A nanobody against a GYD domain-containing protein

The surface that this nanobody covers on its target, a GYD domain-containing protein, is formed by two helical stretches and a short loop. Lysines give it positive charge, while phenylalanine, isoleucine, alanine and proline supply nonpolar patches. All structures and binding effects described here are predictions, and none has been measured.

The target sequence is: MLFITCVRVNPGKVEEARKFGDKILKAPPKGVKFLHVYHTLGRYDALWIYEAEDPKLIEEFLHQSRDVATTETWVALKREI

The starting nanobody, of 126 residues, is: QVQLVESGGGLVQPGGSLRLSCAASGSNDDTVFSGWYRQAPGKQRELVAHINFLGDTNYADSVKGRFTISRDNAKNTVYLQMNSLKPEDTAVYYCNESDGYSDENGDITDIEDQSWGQGTQVTVSS

Predicted structure:
């Protein structure tokens, strides 16, 4: 199952959010595979694209990120072009 | 700088139990893994168990089902509960905190920064 998470860093938490993201990439949650990670230059500060078999696997690490960032997460389907 | 202090080692009979504690002091936001390694005389230091910042655990095959790693974030302390101890568990046990990546075998690679405790002796003998 494909997920997209948009990240807005909380005010004053830039370094803390960067460190949290780095740790997630170093030790991904069990059953989660990160495919693409982007820094973005607009409403959001980052875009994360990843796979997980169950939404339950991502809920916990998204909740742990709340001290440093606000996130929105979608289930996504790849469109053929 | 992180300082790691182990405690709970000692002499125990086969089949006995010990609980090791590793108290961390100081600040290190880069820590990804906390864990225990051991080194018997004449052998290389080997991984026993680690727990990552999300609470996921990994164990060496030789200790699975007998040892349990846990963390108390309020106390900045990592524990190793060792049950059903055997003479081959005799070693100096070291606490470690590191960055890096977990490979498919559970070993931590590409470490740029880590801290070690001084070690605590565990002796399993009749």
């Amino acid at each position: 199952m494909l997920f997209i998470t948009c990240v807005r860093v909380n005010p004053g938490k830039v370094e803390e959010a960067r460190k949290f993201g780095d740790k997630i990439l170093k030790a991904p949650p069990k059953g989660v595979k990160f495919l693409h990670v982007y820094h973005t230059l607009g409403r959001y500060d980052a875009l994360w694209i990843y796979e997980a078999e169950d939404p339950k696997l991502i809920e916990e690490f998204l909740h742990q990120s709340r001290d440093v960032a606000t996130t929105e997460t979608w289930v996504a389907l790849k469109r053929e072009i | 700088q992180v300082q790691l202090v182990e405690s709970g080692g000692g002499l125990v009979q086969p089949g006995g139990s010990l609980r090791l504690s590793c108290a961390a002091s100081g600040s290190n936001d880069d820590t990804v893994f906390s864990g225990w390694y051991r080194q018997a005389p004449g052998k290389q230091r080997e991984l026993v168990a680690h727990i990552n910042f999300l609470g996921d655990t990994n164990y060496a095959d030789s200790v699975k089902g007998r040892f349990t790693i846990s963390r108390d974030n309020a106390k900045n302390t990592v524990y190793l509960q060792m049950n059903s101890l055997k003479p081959e568990d005799t070693a100096v046990y070291y606490c470690n905190e590191s960055d890096g990546y977990s490979d498919e075998n559970g070993d931590i690679t590409d470490i740029e920064d880590q801290s070690w405790g001084q070690g605590t002796q565990v002796t399993v003998s009749s």

Residues are numbered sequentially along each chain, without an antibody numbering scheme. At the outset, the binder's CDR1 loop meets target Lys19, Lys23, Lys26 and Ala27. CDR2 covers target Phe20, Lys23, Ile24, Ala27, Pro29, Lys30 and Phe61, and CDR3 reaches Lys26. Each step makes a change in the template, the best design so far, and is judged against it.

The first step changes valine 32 to glutamine in CDR1, and predicted affinity falls sharply. Valine rests against target Lys23 and Lys26, whereas the glutamine variant cannot be placed reliably on the target. Lysine has a hydrocarbon stem beneath its charged tip, and a compact nonpolar side chain probably suits those stems better than a longer, polar one.

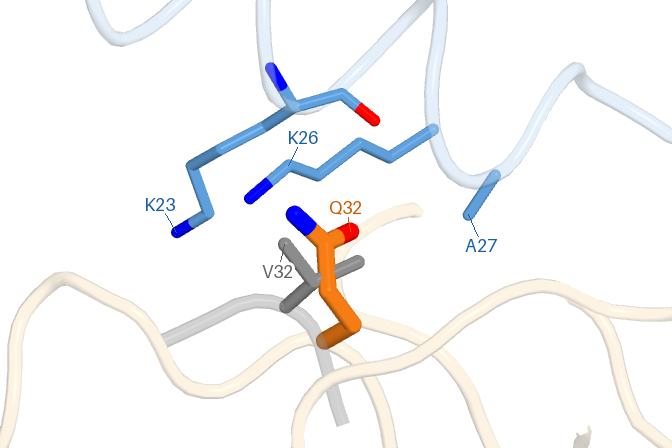
Valine 32 to glutamine beside target Lys23, Lys26 and Ala27, with the old side chain gray, the new one orange and target residues blue. Here and below, any dashes link polar atoms that lie close in one sampled model; the text goes by what most predictions agree on, which may be fewer bonds.

Changing aspartate 56 to tyrosine in CDR2 gives a design predicted to bind more weakly. The aspartate lies against target Lys30, and with tyrosine the binding arrangement becomes uncertain. A large neutral ring may be a poor substitute for a small acid beside this lysine.

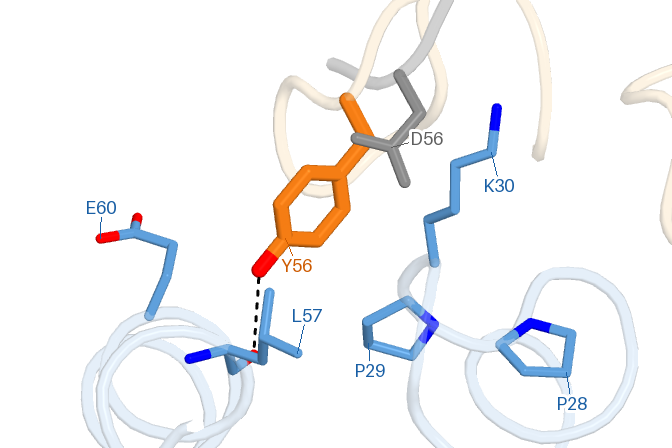
Aspartate 56 to tyrosine, with target Pro28, Pro29, Lys30 and Glu60.

With phenylalanine 53 to valine, also in CDR2, the design scores far below the template. The ring spans target Phe20, Lys23 and Ile24, and no dependable complex emerges without it. Valine is nonpolar too, so the likely shortfall is in reach and in the area it can bury.

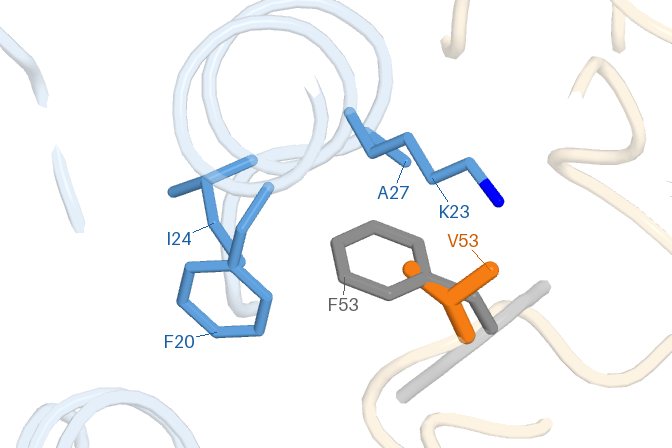
Phenylalanine 53 to valine, with target Phe20, Lys23, Ile24 and Ala27.

Aspartate 113 to histidine, in CDR3, leaves predicted affinity about the same. Neither side chain makes a lasting contact with the target, which may be why the loss of a negative charge matters so little here. The template keeps its aspartate.

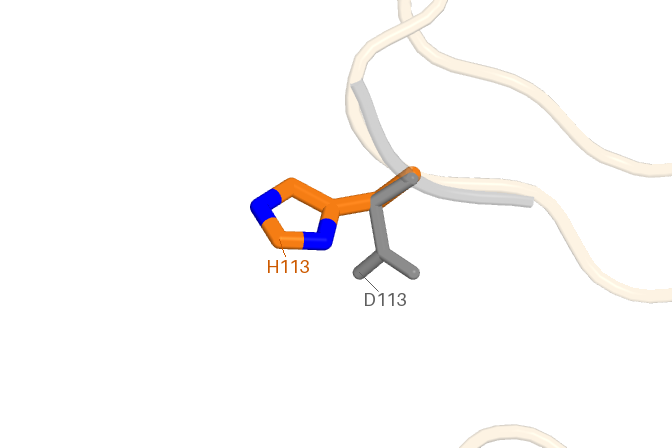
Aspartate 113 to histidine, with no target residue near enough to be drawn.

When the change is aspartate 99 to phenylalanine, in CDR3, the design is predicted to bind much worse. The aspartate forms a salt bridge with target Lys26, while the variant has no trustworthy placement. The change both removes a charge and adds a bulky nonpolar ring, and this step alone cannot separate the two effects.

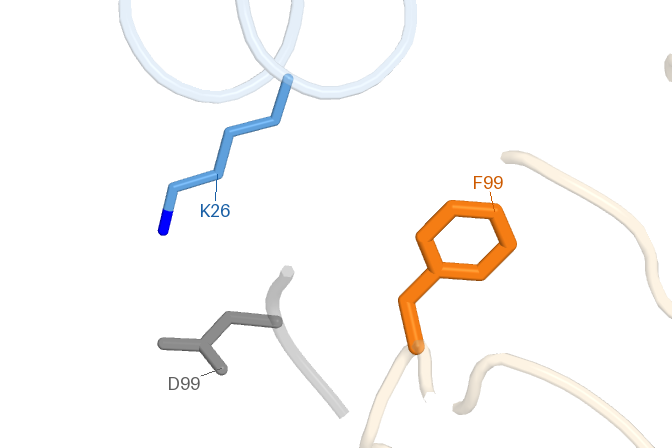
Aspartate 99 to phenylalanine near target Lys26, with the variant laid onto the earlier design's pose.

Next comes asparagine 52 to threonine in CDR2, and predicted affinity rises sharply. Both residues sit against target Ala27, so the visible gains lie elsewhere: binder Asp30 forms a salt bridge with target Lys19, and binder Asp56 hydrogen-bonds to the backbone of target Lys30. Threonine branches close to the main chain and may settle the loop in a way that seats the whole binder better. The design with Thr52 becomes the template.

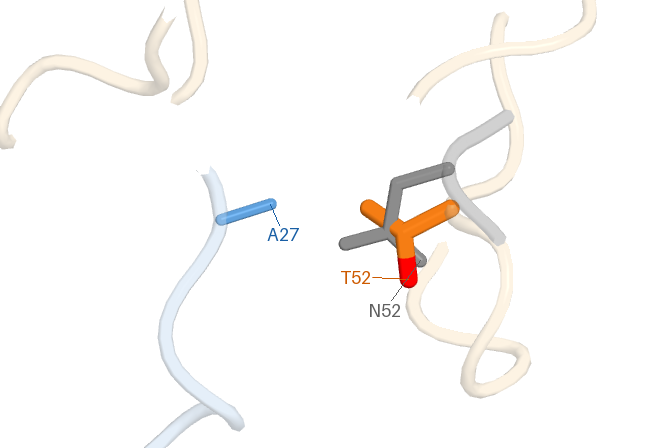
Asparagine 52 to threonine, with target Ala27.

On this template, aspartate 56 to isoleucine is predicted to bind much more weakly. Isoleucine touches target Pro29 but gives up both the hydrogen bond and the side-by-side contact with Lys30. Binder Leu54 gains a backbone hydrogen bond to target Gln64 and binder Ser102 meets Ala27, while Thr52 leaves Ala27. These additions apparently cannot replace a polar attachment to the target's loop.

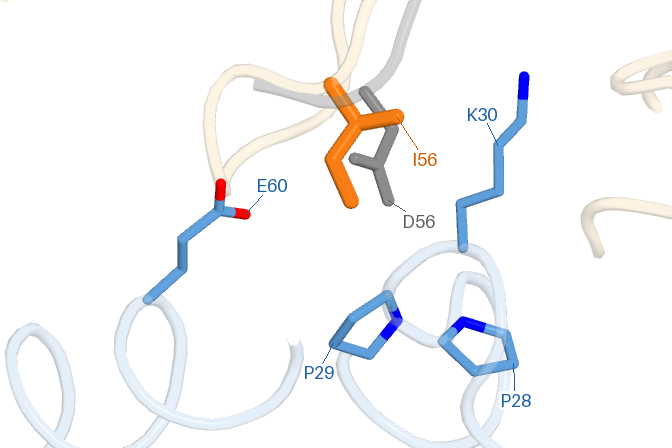
Aspartate 56 to isoleucine, with target Pro28, Pro29, Lys30 and Glu60.

A closer substitution, aspartate 56 to asparagine, scores below the template. The amide keeps the hydrogen bond to the backbone of target Lys30 but no longer nestles against that residue, and neighbouring binder Thr57 loses its own backbone hydrogen bond to it. Since asparagine has nearly the shape of aspartate, the negative charge probably helps hold this part of CDR2 against the lysine.

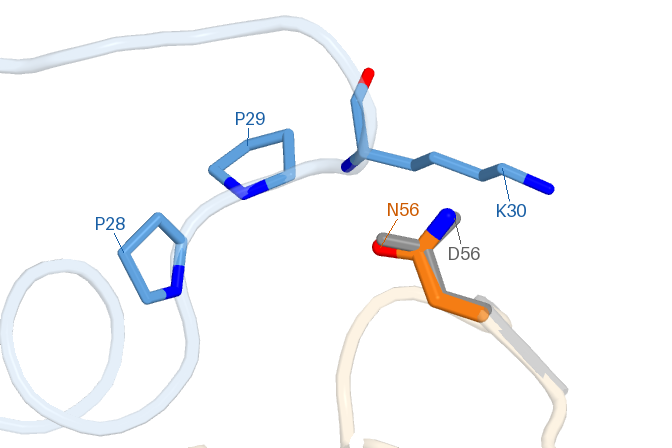
Aspartate 56 to asparagine, with target Pro28, Pro29 and Lys30.

Phenylalanine 33 to valine, in CDR1, brings a large fall in predicted affinity. The ring lies against target Ala27, and the valine variant finds no well-defined position on the target. Alanine offers only a methyl group, so the binder may have to supply most of the surface that closes this part of the interface.

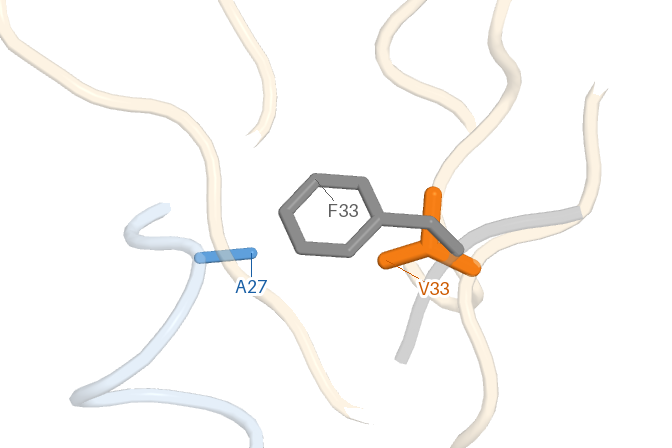
Phenylalanine 33 to valine near target Ala27, with the variant laid onto the earlier design's pose.

After aspartate 30 to lysine in CDR1, the binder is predicted to bind far worse. The salt bridge to target Lys19 disappears, the binder shifts position, and the new lysine only grazes target Gln64 and Asp67. Binder Asp29 also loses its backbone hydrogen bond to target Lys23. Repulsion between the new positive charge and the target's lysines is a plausible cause of the shift.

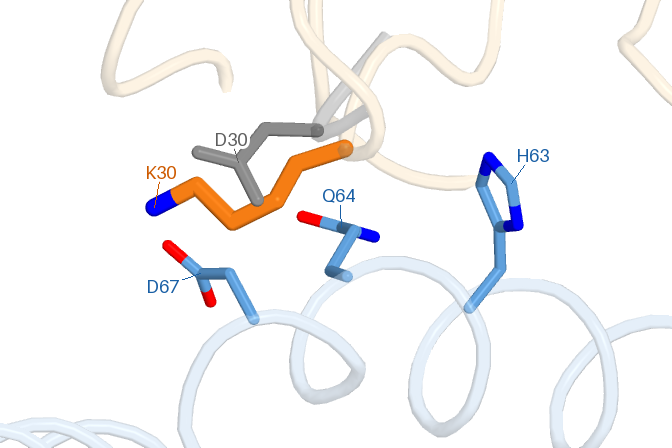
Aspartate 30 to lysine, with target His63, Gln64 and Asp67, and the old binder laid onto the new pose.

The design carrying leucine 54 to tyrosine in CDR2 scores far below the template. Leucine lies against target Pro29 and Phe61. Tyrosine keeps Pro29, trades Phe61 for Ile24 and Ala27, and hydrogen-bonds to the backbone of Ala27 and Pro28. Although binder Asp29 gains contact with target Lys19, Thr52 parts from target Ala27 and Asp56 no longer rests against Lys30. The larger side chain seems to make its contacts at its neighbours' expense.

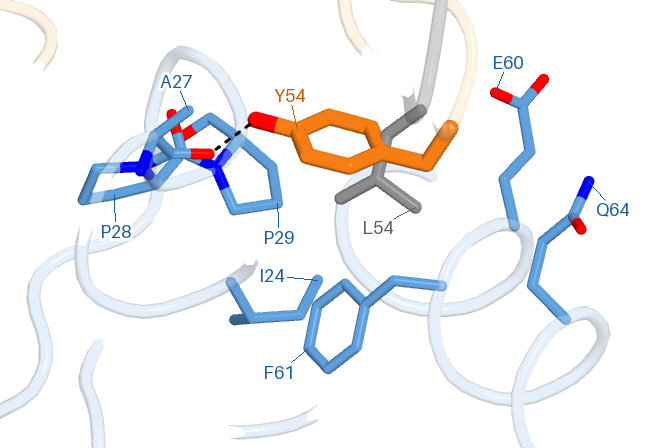
Leucine 54 to tyrosine, with target Ile24, Ala27, Pro28, Pro29 and Phe61.

With aspartate 56 to glycine, predicted affinity falls. Glycine has no side chain and keeps no steady hold on the target, so the position's links to Lys30 vanish, although binder Leu54 picks up target Phe20 and Gln64. Excess bulk cannot explain this loss. What tyrosine, isoleucine, asparagine and glycine all lack is the acidic group, which appears to be the useful feature here.

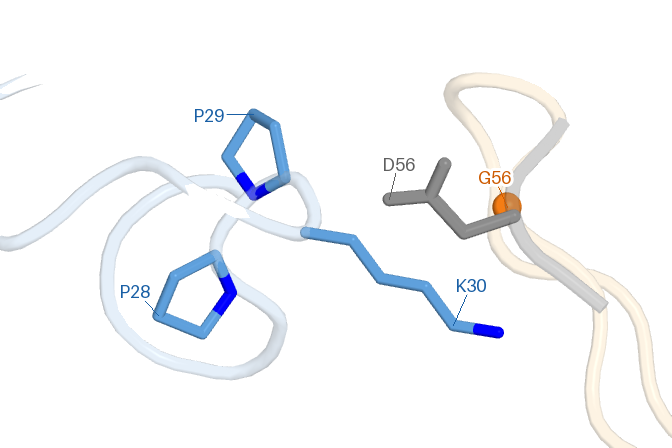
Aspartate 56 to glycine, with target Pro28, Pro29 and Lys30.

Aspartate 99 to asparagine scores about level with the template, which stays as it is. In this template the aspartate only brushes target Lys26, and asparagine does likewise, while binder Ser102 gains contact with target Ala27. The charge thus seems dispensable in this setting. The earlier loss with phenylalanine may owe more to bulk or nonpolar character, though it arose on a different template.

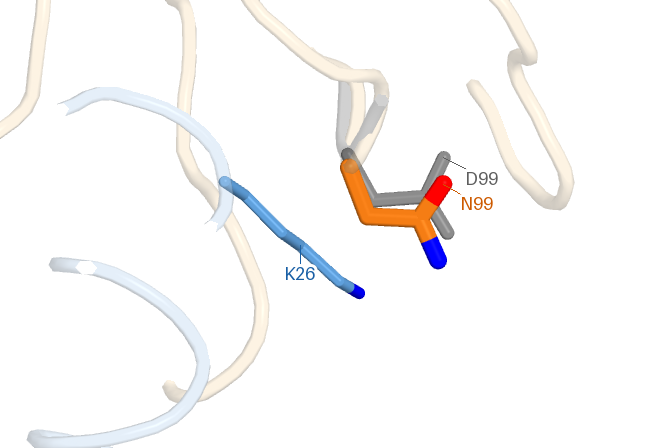
Aspartate 99 to asparagine, with target Lys26.

Changing phenylalanine 33 to tryptophan yields a design predicted to bind much more weakly. In place of the ring's contact with target Ala27, there is no reliably modelled complex. With both smaller valine and larger tryptophan faring badly, the position seems to need a close match of size and shape, which aromatic character alone does not provide.

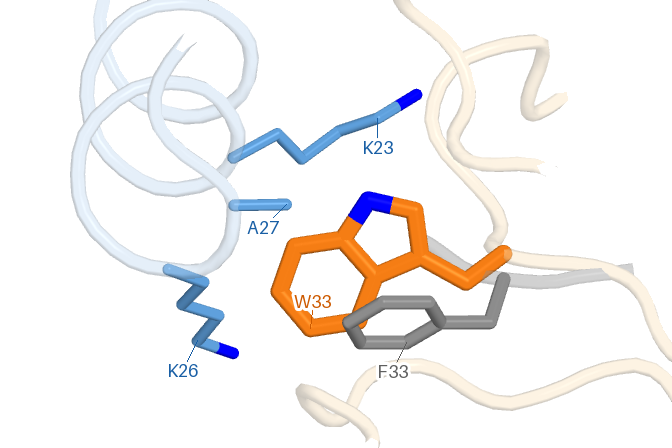
Phenylalanine 33 to tryptophan near target Lys23, Lys26 and Ala27, with the variant laid onto the earlier design's pose.

With serine 98 to alanine in CDR3, the design is predicted to bind more tightly. Neither residue has a persistent contact with the target, yet binder Asp99 and Glu112 now form salt bridges with target Lys26. Meanwhile binder Val32 loses contact with Lys26, and Thr52 with Ala27. Removing the hydroxyl may let CDR3 turn its acids toward the lysine, an indirect effect that the contacts suggest but do not establish. Ala98 joins Thr52 in the template.

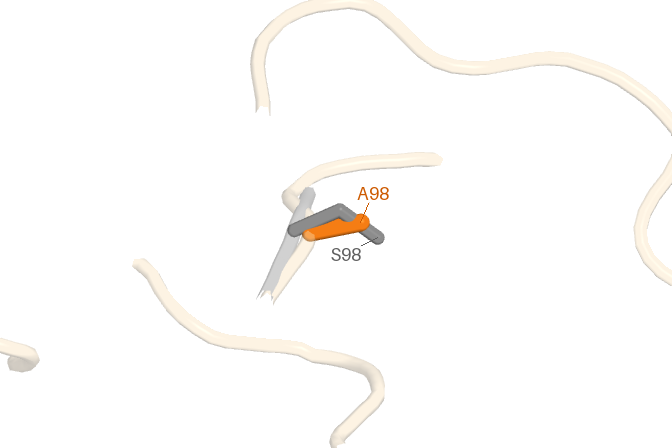
Serine 98 to alanine, with no target residue near enough to be drawn.

Leucine 54 to arginine lowers predicted affinity. Leucine now touches target Pro29, Phe61 and Gln64. Arginine lies along Ile24, Pro29 and Phe61, forms a salt bridge with Glu60, and hydrogen-bonds to Gln64. However, binder Val32 loses target Lys23, and binder Asp56 loses its hydrogen bond and its close fit with target Lys30. As with tyrosine, a larger residue enriches its own contacts while apparently unseating Asp56, and leucine stays.

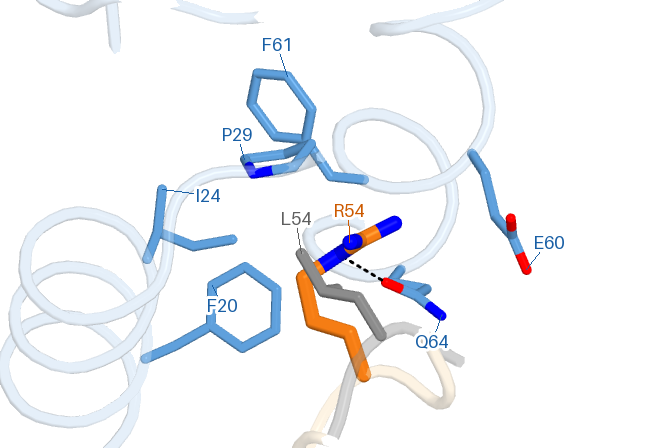
Leucine 54 to arginine, with target Phe20, Ile24, Pro29, Glu60, Phe61 and Gln64.

The best design overall combines asparagine 52 to threonine with serine 98 to alanine. It is predicted to bind much better than the starting nanobody, and its modelled interface carries moderate confidence.

Its sequence is: QVQLVESGGGLVQPGGSLRLSCAASGSNDDTVFSGWYRQAPGKQRELVAHITFLGDTNYADSVKGRFTISRDNAKNTVYLQMNSLKPEDTAVYYCNEADGYSDENGDITDIEDQSWGQGTQVTVSS

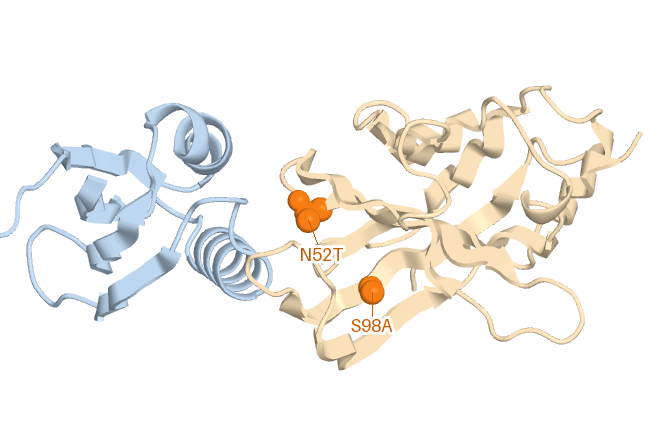
The whole final complex, with the target pale blue, the binder pale orange and the changed side chains, Thr52 and Ala98, as orange spheres.

For this target, the predictions favor closely fitted nonpolar side chains among acids that face the lysines. On the binder, compact Val32 suits target Lys23, Phe33 suits Ala27, Phe53 spans Phe20, Lys23 and Ile24, and Leu54 fits against Pro29, Phe61 and Gln64. Binder Asp29 and Asp30 pair with target Lys19, Asp56 and Thr57 hold target Lys30, and Asp99 and Glu112 pair with Lys26. Of these acids, the evidence for keeping the charge is clearest at position 56; position 99 tolerated asparagine before Ala98 was introduced. Threonine at 52 and alanine at 98 are favored although neither steadily touches the target in the final design, probably because they help position other residues.

The predictions argue against shrinking either phenylalanine, enlarging positions 33 or 54, putting a long polar side chain at 32, placing a bulky ring at 99, reversing the charge at 30, or removing it at 56. Above all, they favor judging a change by the whole interface, since new contacts at one position can come with the loss of its neighbours' hold on the target.